Engineer: The target is a rhodanese-related sulfurtransferase from Bacteroidota: MEIIKWLENWFSSHCNGDWEHENPLIIQSTSNPGWSIIINLSETYLQDLNIEYFLIETSETEWYGYSIKNEQFKAAGDPTKLHFLLELFKKIVEDNS

The starting design is a 63-residue minibinder: QEVMNMSPEEVIAEGKRLQEAFKGSNSKYAALLDLIDLDNFDASNSIKFYILQKIVAELRKQQ

This is the structural model for those sequences.
């Protein structure tokens, strides 16, 4: 499944008229340059999941990191990492289902 | 004081100060620091501690 379609389905499956008001999904470009991703996990079956941060920097222009804490998936990466970070979130969801 | 000479407790405290100081910043190292749970940091993991030291040192240069 194409990653954007998968993310749409994941988000829409949690919408109930209330959850989506408290649980924004945020993808932003940053002036690092790079990407920032915040996905709220409250009231999902991932809400109690904790993943200690993981950071990789192989060069000034090749880096990413993520964590799950406080009911949030947070990730950041260089400009080439958006697709990879979304696939990483998908894998975490699938591995914990 | 050089970051390499700071105790783990000092490095963690400096990290918390820098998180606040660089809130909303565009810095790569500020974005990476924001991912780290400094309240539950295990400084006995030497690789993770070295990464924290590097982030703290780089942000101190930017002040």
């Amino acid at each position: 499944m194409e990653i954007i379609k998968w993310l749409e389905n994941w988000f829409s499956s949690h919408c109930n008229g209330d959850w989506e008001h408290e649980n924004p999904l945020i993808i932003q470009s940053t002036s690092n340059p790079g990407w920032s991703i915040i996905i709220n996990l409250s009231e999902t079956y991932l809400q109690d999941l904790n993943i200690e941060y993981f950071l990789i920097e192989t060069s000034e222009t090749e880096w990413y990191g993520y964590s799950i804490k406080n009911e949030q998936f947070k990730a950041a990466g260089d400009p080439t990492k958006l697709h990879f970070l979304l696939e990483l979130f998908k894998k975490i969801v699938e591995d914990n289902s | 004081q050089e970051v390499m000479n700071m105790s783990p407790e000092e490095v963690i405290a400096e990290g918390k100060r820098l998180q606040e100081a660089f809130k909303g910043s565009n810095s790569k190292y500020a974005a990476l620091l924001d991912l780290i749970d400094l309240d539950n940091f295990d400084a006995s993991n030497s690789i993770k501690f070295y990464i924290l030291q590097k982030i703290v040192a780089e942000l101190r240069k930017q002040q």

Where do they meet?

Analyst: On the target's strands and adjoining loops. Its Tyr53, Leu55, Trp63 and Gly65 offer a largely nonpolar surface, bordered by acidic Glu52, Glu57 and Glu60, basic Lys69 and Lys74, and a loop carrying Ser31 and Asn32. All structures and binding outcomes here are computed predictions, not measurements. Each variant is compared with the template, the best design so far.

Engineer: What does L32V do to the binder?

Analyst: It is predicted to be harmful. Binder Leu32, in helix 2, rests against target Leu55 and Trp63, and the variant has no reliable pose. Valine may be too short, and its branching suits helices less well.

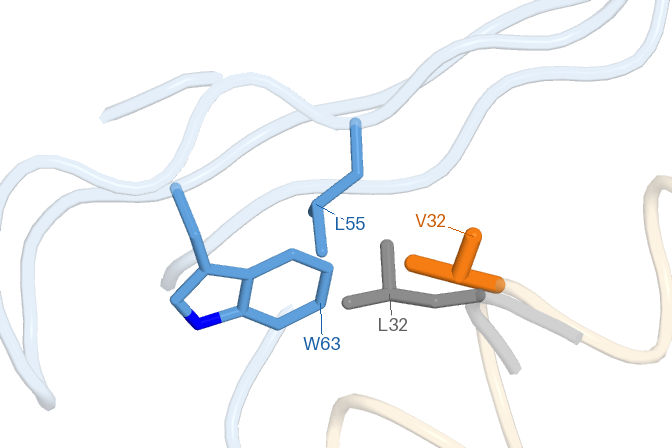
L32V beside target Leu55 and Trp63, with the old side chain gray, the new one orange and target residues blue. The close-ups each come from a single predicted structure, whose polar contacts are dashed; the discussion ignores those that don't recur across predictions.

Engineer: And L35F/I36L?

Analyst: The pair underperforms in silico. Binder Leu35 lies over target Gly65, Lys74 and Ala75, while binder Ile36 meets target Tyr53. No dependable complex emerges. Phenylalanine might crowd the strand surface, but either mutation could be responsible.

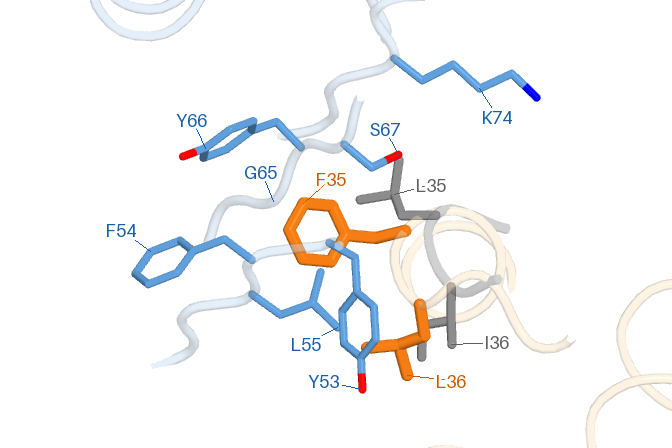
L35F/I36L overlaid on the template's pose, near target Tyr53, Gly65 and Lys74.

Engineer: What about L35N/I36D?

Analyst: The calculation disfavors it. The binder's placement becomes uncertain, and polar side chains probably replace the nonpolar packing of its Leu35 and Ile36 poorly.

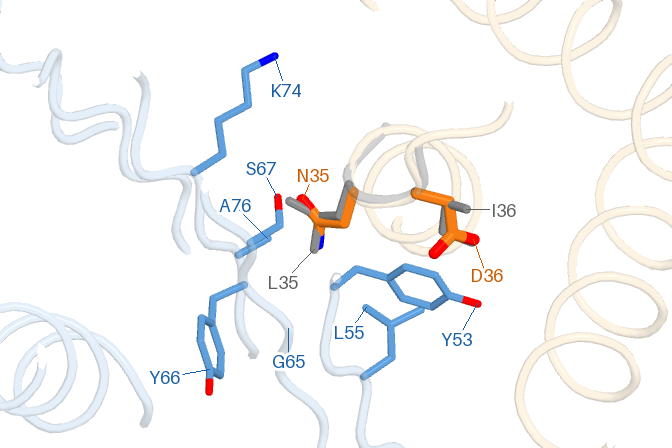
L35N/I36D overlaid on the template's pose, near target Tyr53, Leu55 and Gly65.

Engineer: How does N26D/F41Y fare?

Analyst: It outperforms the template by a wide margin in silico and replaces it. Binder Asn26 simply leans on target Ser31; Asp26 adds a hydrogen bond there and a backbone hydrogen bond to target Asn32. Binder Tyr41 keeps phenylalanine's packing against target Tyr53 and adds a hydrogen bond, which its hydroxyl allows. Both loops seem better anchored, though the credit cannot be divided.

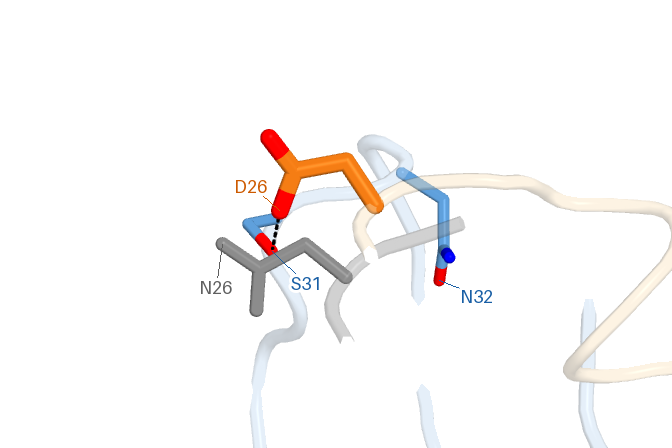
N26D beside target Ser31 and Asn32.

Engineer: What happens with K28W?

Analyst: It is strongly disfavored by the calculation. Binder Lys28 lies against target Trp63 and forms salt bridges with target Glu57 and Glu60. Tryptophan yields no trustworthy pose, plausibly because it brings bulk and no positive charge to this acidic patch.

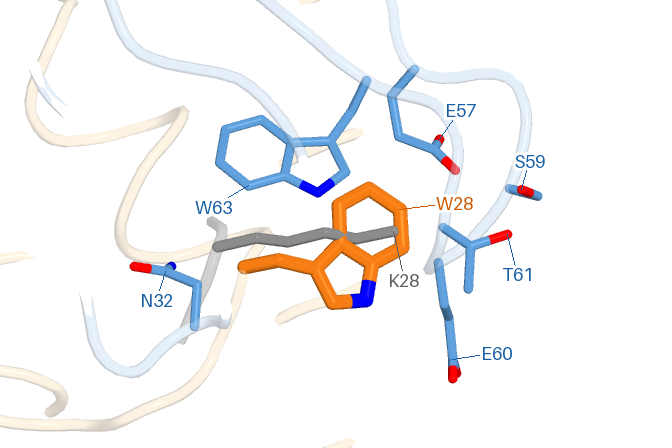
K28W among target Glu57, Glu60 and Trp63.

Engineer: And D26Y/K28N?

Analyst: This is predicted to be very harmful. The new contacts are uncertain, but asparagine lacks the reach and charge of binder Lys28, and tyrosine may not fit where binder Asp26 bonds to target Ser31.

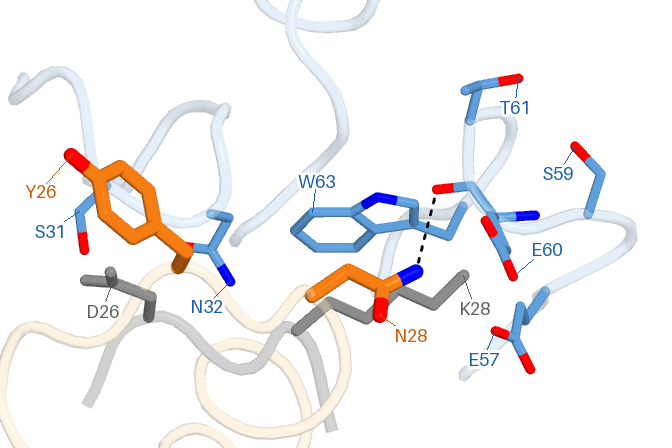
D26Y/K28N near target Ser31, Asn32, Glu57 and Glu60.

Engineer: What of D34Q/Y41M?

Analyst: It underperforms badly in silico. Binder Asp34 only grazes target Lys69 and Lys74, whereas binder Tyr41 offers target Tyr53 a ring and a hydroxyl. Losing those may matter, as may losing the negative charge; without a credible pose, the cause stays open.

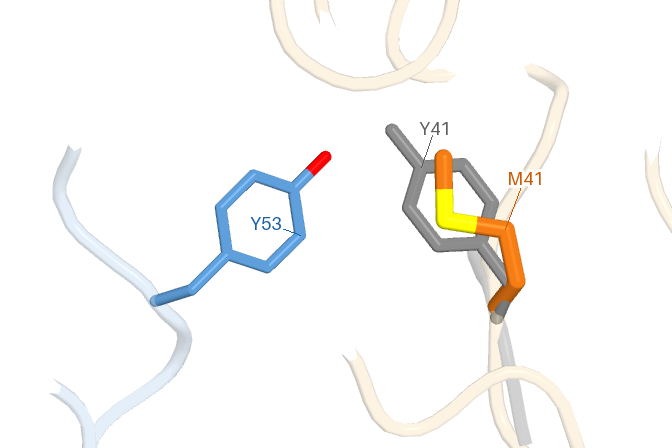
Y41M beside target Tyr53.

Engineer: How about D34G/K48R?

Analyst: It is predicted to be harmless but no better, so the template stays. In helix 3, binder Arg48 reproduces lysine's packing against target Glu52 and Tyr53 and its hydrogen bonds with the latter. Binder Gly34, like the aspartate, makes only marginal contact, suggesting that side chain is dispensable here.

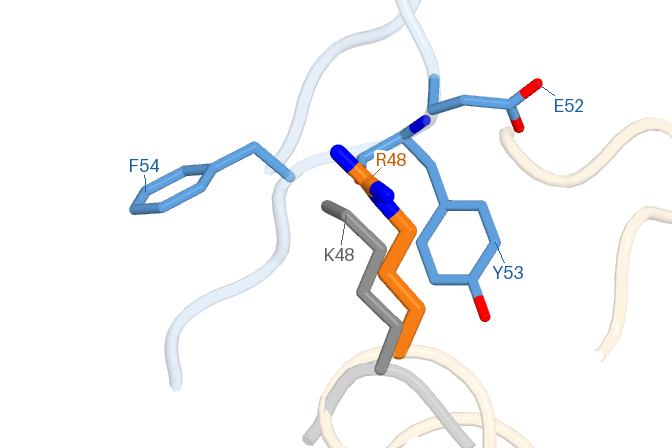
K48R beside target Glu52, Tyr53 and Phe54.

Engineer: What does L32M give?

Analyst: It is predicted to be helpful and joins the template. Binder Met32 retains leucine's contacts with target Leu55 and Trp63 and also reaches target Glu57. A longer, flexible chain seems to follow this surface better, although binder Lys28 and Leu35 give up some contacts.

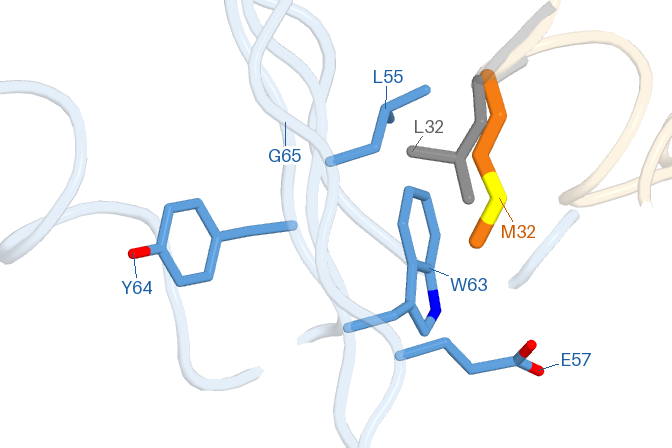
L32M against target Leu55, Glu57 and Trp63.

Engineer: And M32F?

Analyst: The calculation disfavors it. Binder Phe32 touches the same residues as methionine plus target Tyr64, while binder Ile36 loses target Leu55 and polar contacts appear elsewhere. These contacts do not readily explain the result; perhaps a rigid ring adapts less well.

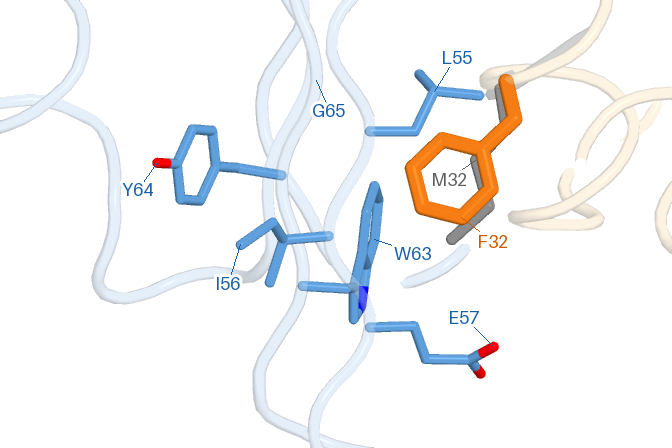
M32F against target Leu55, Glu57, Trp63 and Tyr64.

Engineer: What comes of D39S/L52F?

Analyst: It is neutral in silico and is not carried forward. Binder position 39 has no persistent target contact with either side chain, and binder position 52 merely brushes target Tyr53 before and after.

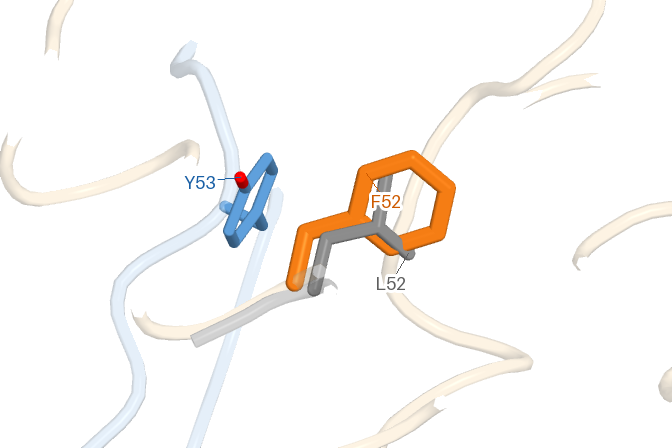
L52F beside target Tyr53.

Engineer: How does D34Q/I36Y compare?

Analyst: It falls far below the template in silico. Binder Ile36 nestles against target Tyr53 and Leu55, while binder Asp34 hardly reaches target Lys74. Tyrosine may be too large, but the variant has no settled pose, and D34Q is never seen alone.

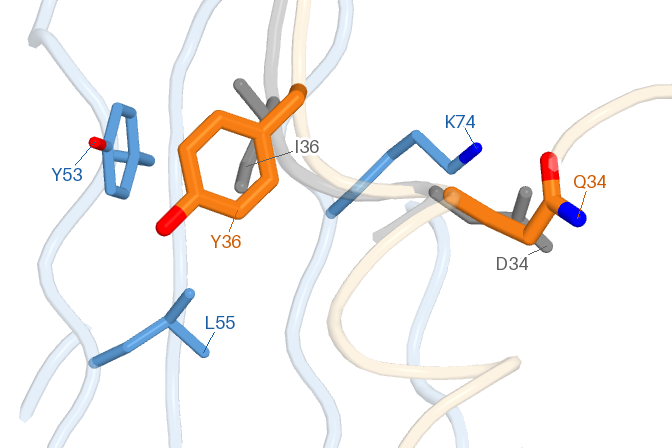
D34Q/I36Y overlaid on the template's pose, near target Tyr53, Leu55 and Lys74.

Engineer: And L35A/D37P?

Analyst: The predicted harm is large. Binder Leu35 covers target Gly65, Tyr66, Lys74 and Ala75, and binder Asp37 forms a salt bridge with target Lys69. The variant cannot be placed reliably. Alanine probably leaves a gap, while proline removes the charge and constrains the loop.

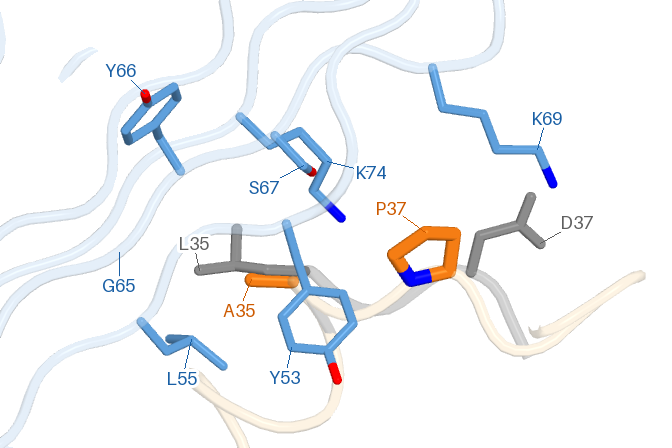
L35A/D37P overlaid on the template's pose, near target Gly65, Tyr66, Lys69 and Lys74.

Engineer: What about K48I/L52R?

Analyst: The calculation heavily disfavors it. Binder Lys48 lies along target Glu52 and Tyr53, with binder Leu52 at the fringe. No convincing complex results. Isoleucine may lack the length and charge that lysine and arginine share at 48, though binder Arg52 could also interfere.

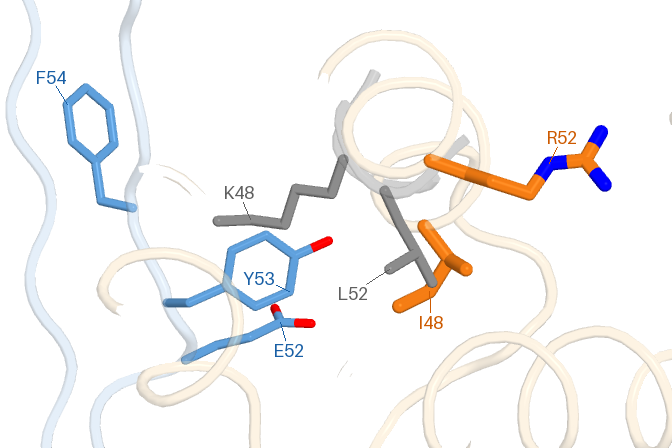
K48I/L52R overlaid on the template's pose, near target Glu52, Tyr53 and Phe54.

Engineer: How does K28P do?

Analyst: It underperforms severely in silico, leaving the pose undefined. Proline cannot replace the salt bridges from binder Lys28 to target Glu57 and Glu60, and may distort helix 2. Lost charge is a plausible common cause for all the substitutions here.

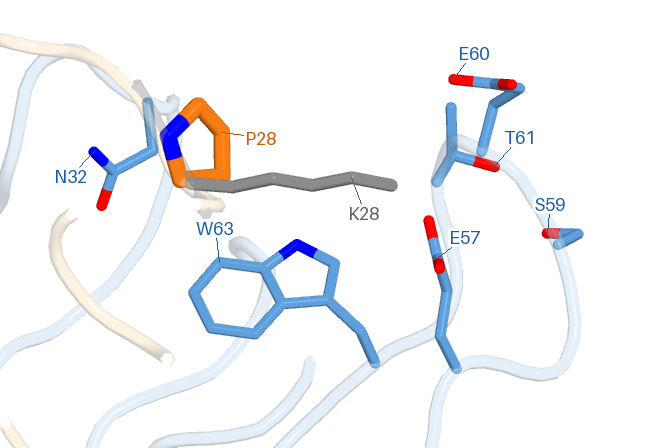
K28P among target Glu57, Glu60 and Trp63.

Engineer: And S27N/D37L?

Analyst: It is predicted to be very harmful. Binder Ser27 makes a backbone hydrogen bond to target Asn32, and binder Asp37 pairs with target Lys69. Asparagine might reshape its loop, and leucine cannot form a salt bridge, but there is no reliable structure to distinguish these effects.

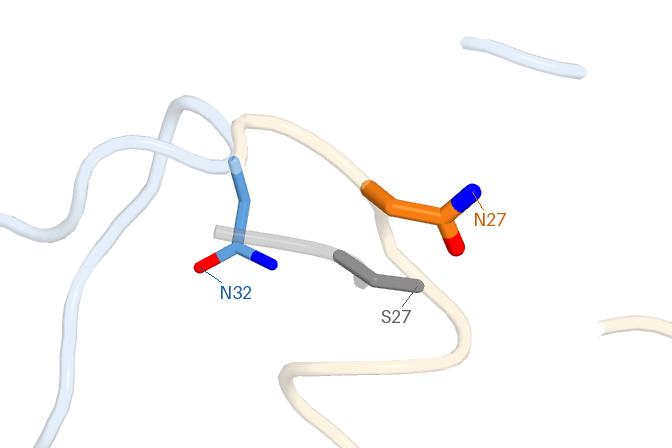
S27N beside target Asn32.

Engineer: What does S27G/I51Q do?

Analyst: It is favored by the calculation and becomes the template. Binder Gln51 packs against target Leu55 as isoleucine does, and its amide adds a hydrogen bond to that residue's backbone. Binder Gly27 loses the backbone bond to target Asn32, while binder Asp26 trades its own for hydrogen bonds to target Ser31 and contact with target Thr30. Glycine may let the loop resettle, but neither mutation is isolated.

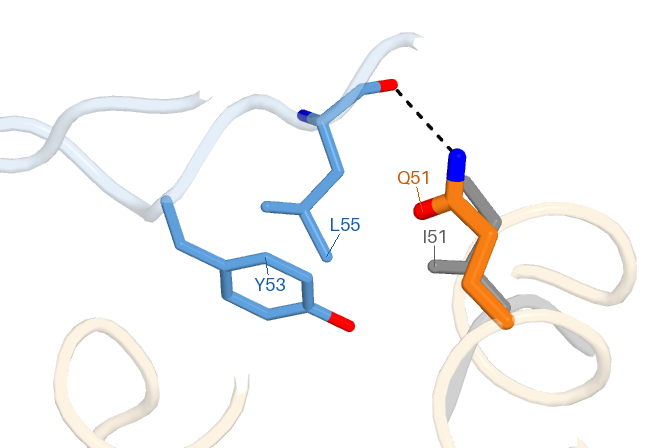
I51Q beside target Tyr53 and Leu55.

Engineer: Which design ranks best overall?

Analyst: The one carrying N26D/S27G/L32M/F41Y/I51Q, which has a confidently modelled interface and far outperforms the start in silico: QEVMNMSPEEVIAEGKRLQEAFKGSDGKYAAMLDLIDLDNYDASNSIKFYQLQKIVAELRKQQ

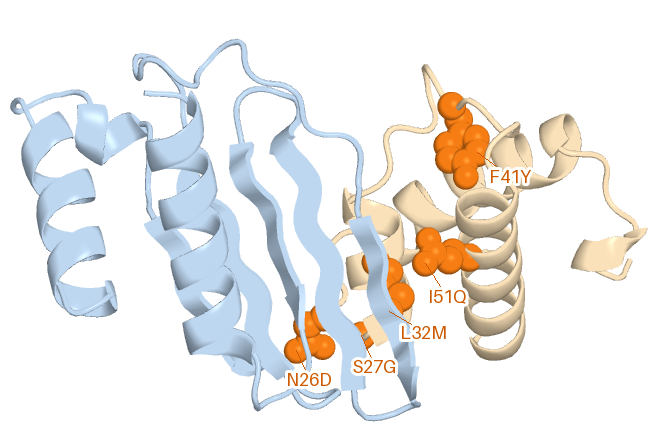
The final complex, with the target pale blue, the binder pale orange and side chains that differ from the start as orange spheres.

Engineer: So what does this target want from a binder?

Analyst: The predictions favor a nonpolar center of well-matched size: flexible Met32 against target Leu55 and Trp63, Leu35 over target Gly65, and Ile36 against target Tyr53. They favor long, positive side chains facing the acids, with binder Lys28 near target Glu57 and Glu60, and lysine or arginine at 48 beside target Glu52. Binder Tyr29 and Lys54 also engage target Glu57, though no variant probes them.

Around that center, they favor side chains that add hydrogen bonds while keeping their packing: Asp26 to target Ser31, Tyr41 to target Tyr53, and Gln51 to the backbone of target Leu55, accompanied by binder Gly27. The evidence for these comes from paired mutations.

They disfavor replacing binder Lys28 or putting valine or phenylalanine at 32. Paired variants also argue against shrinking, enlarging or making polar the binder's Leu35 and Ile36 patch, and against removing its charges at 37 and 48 or its ring at 41.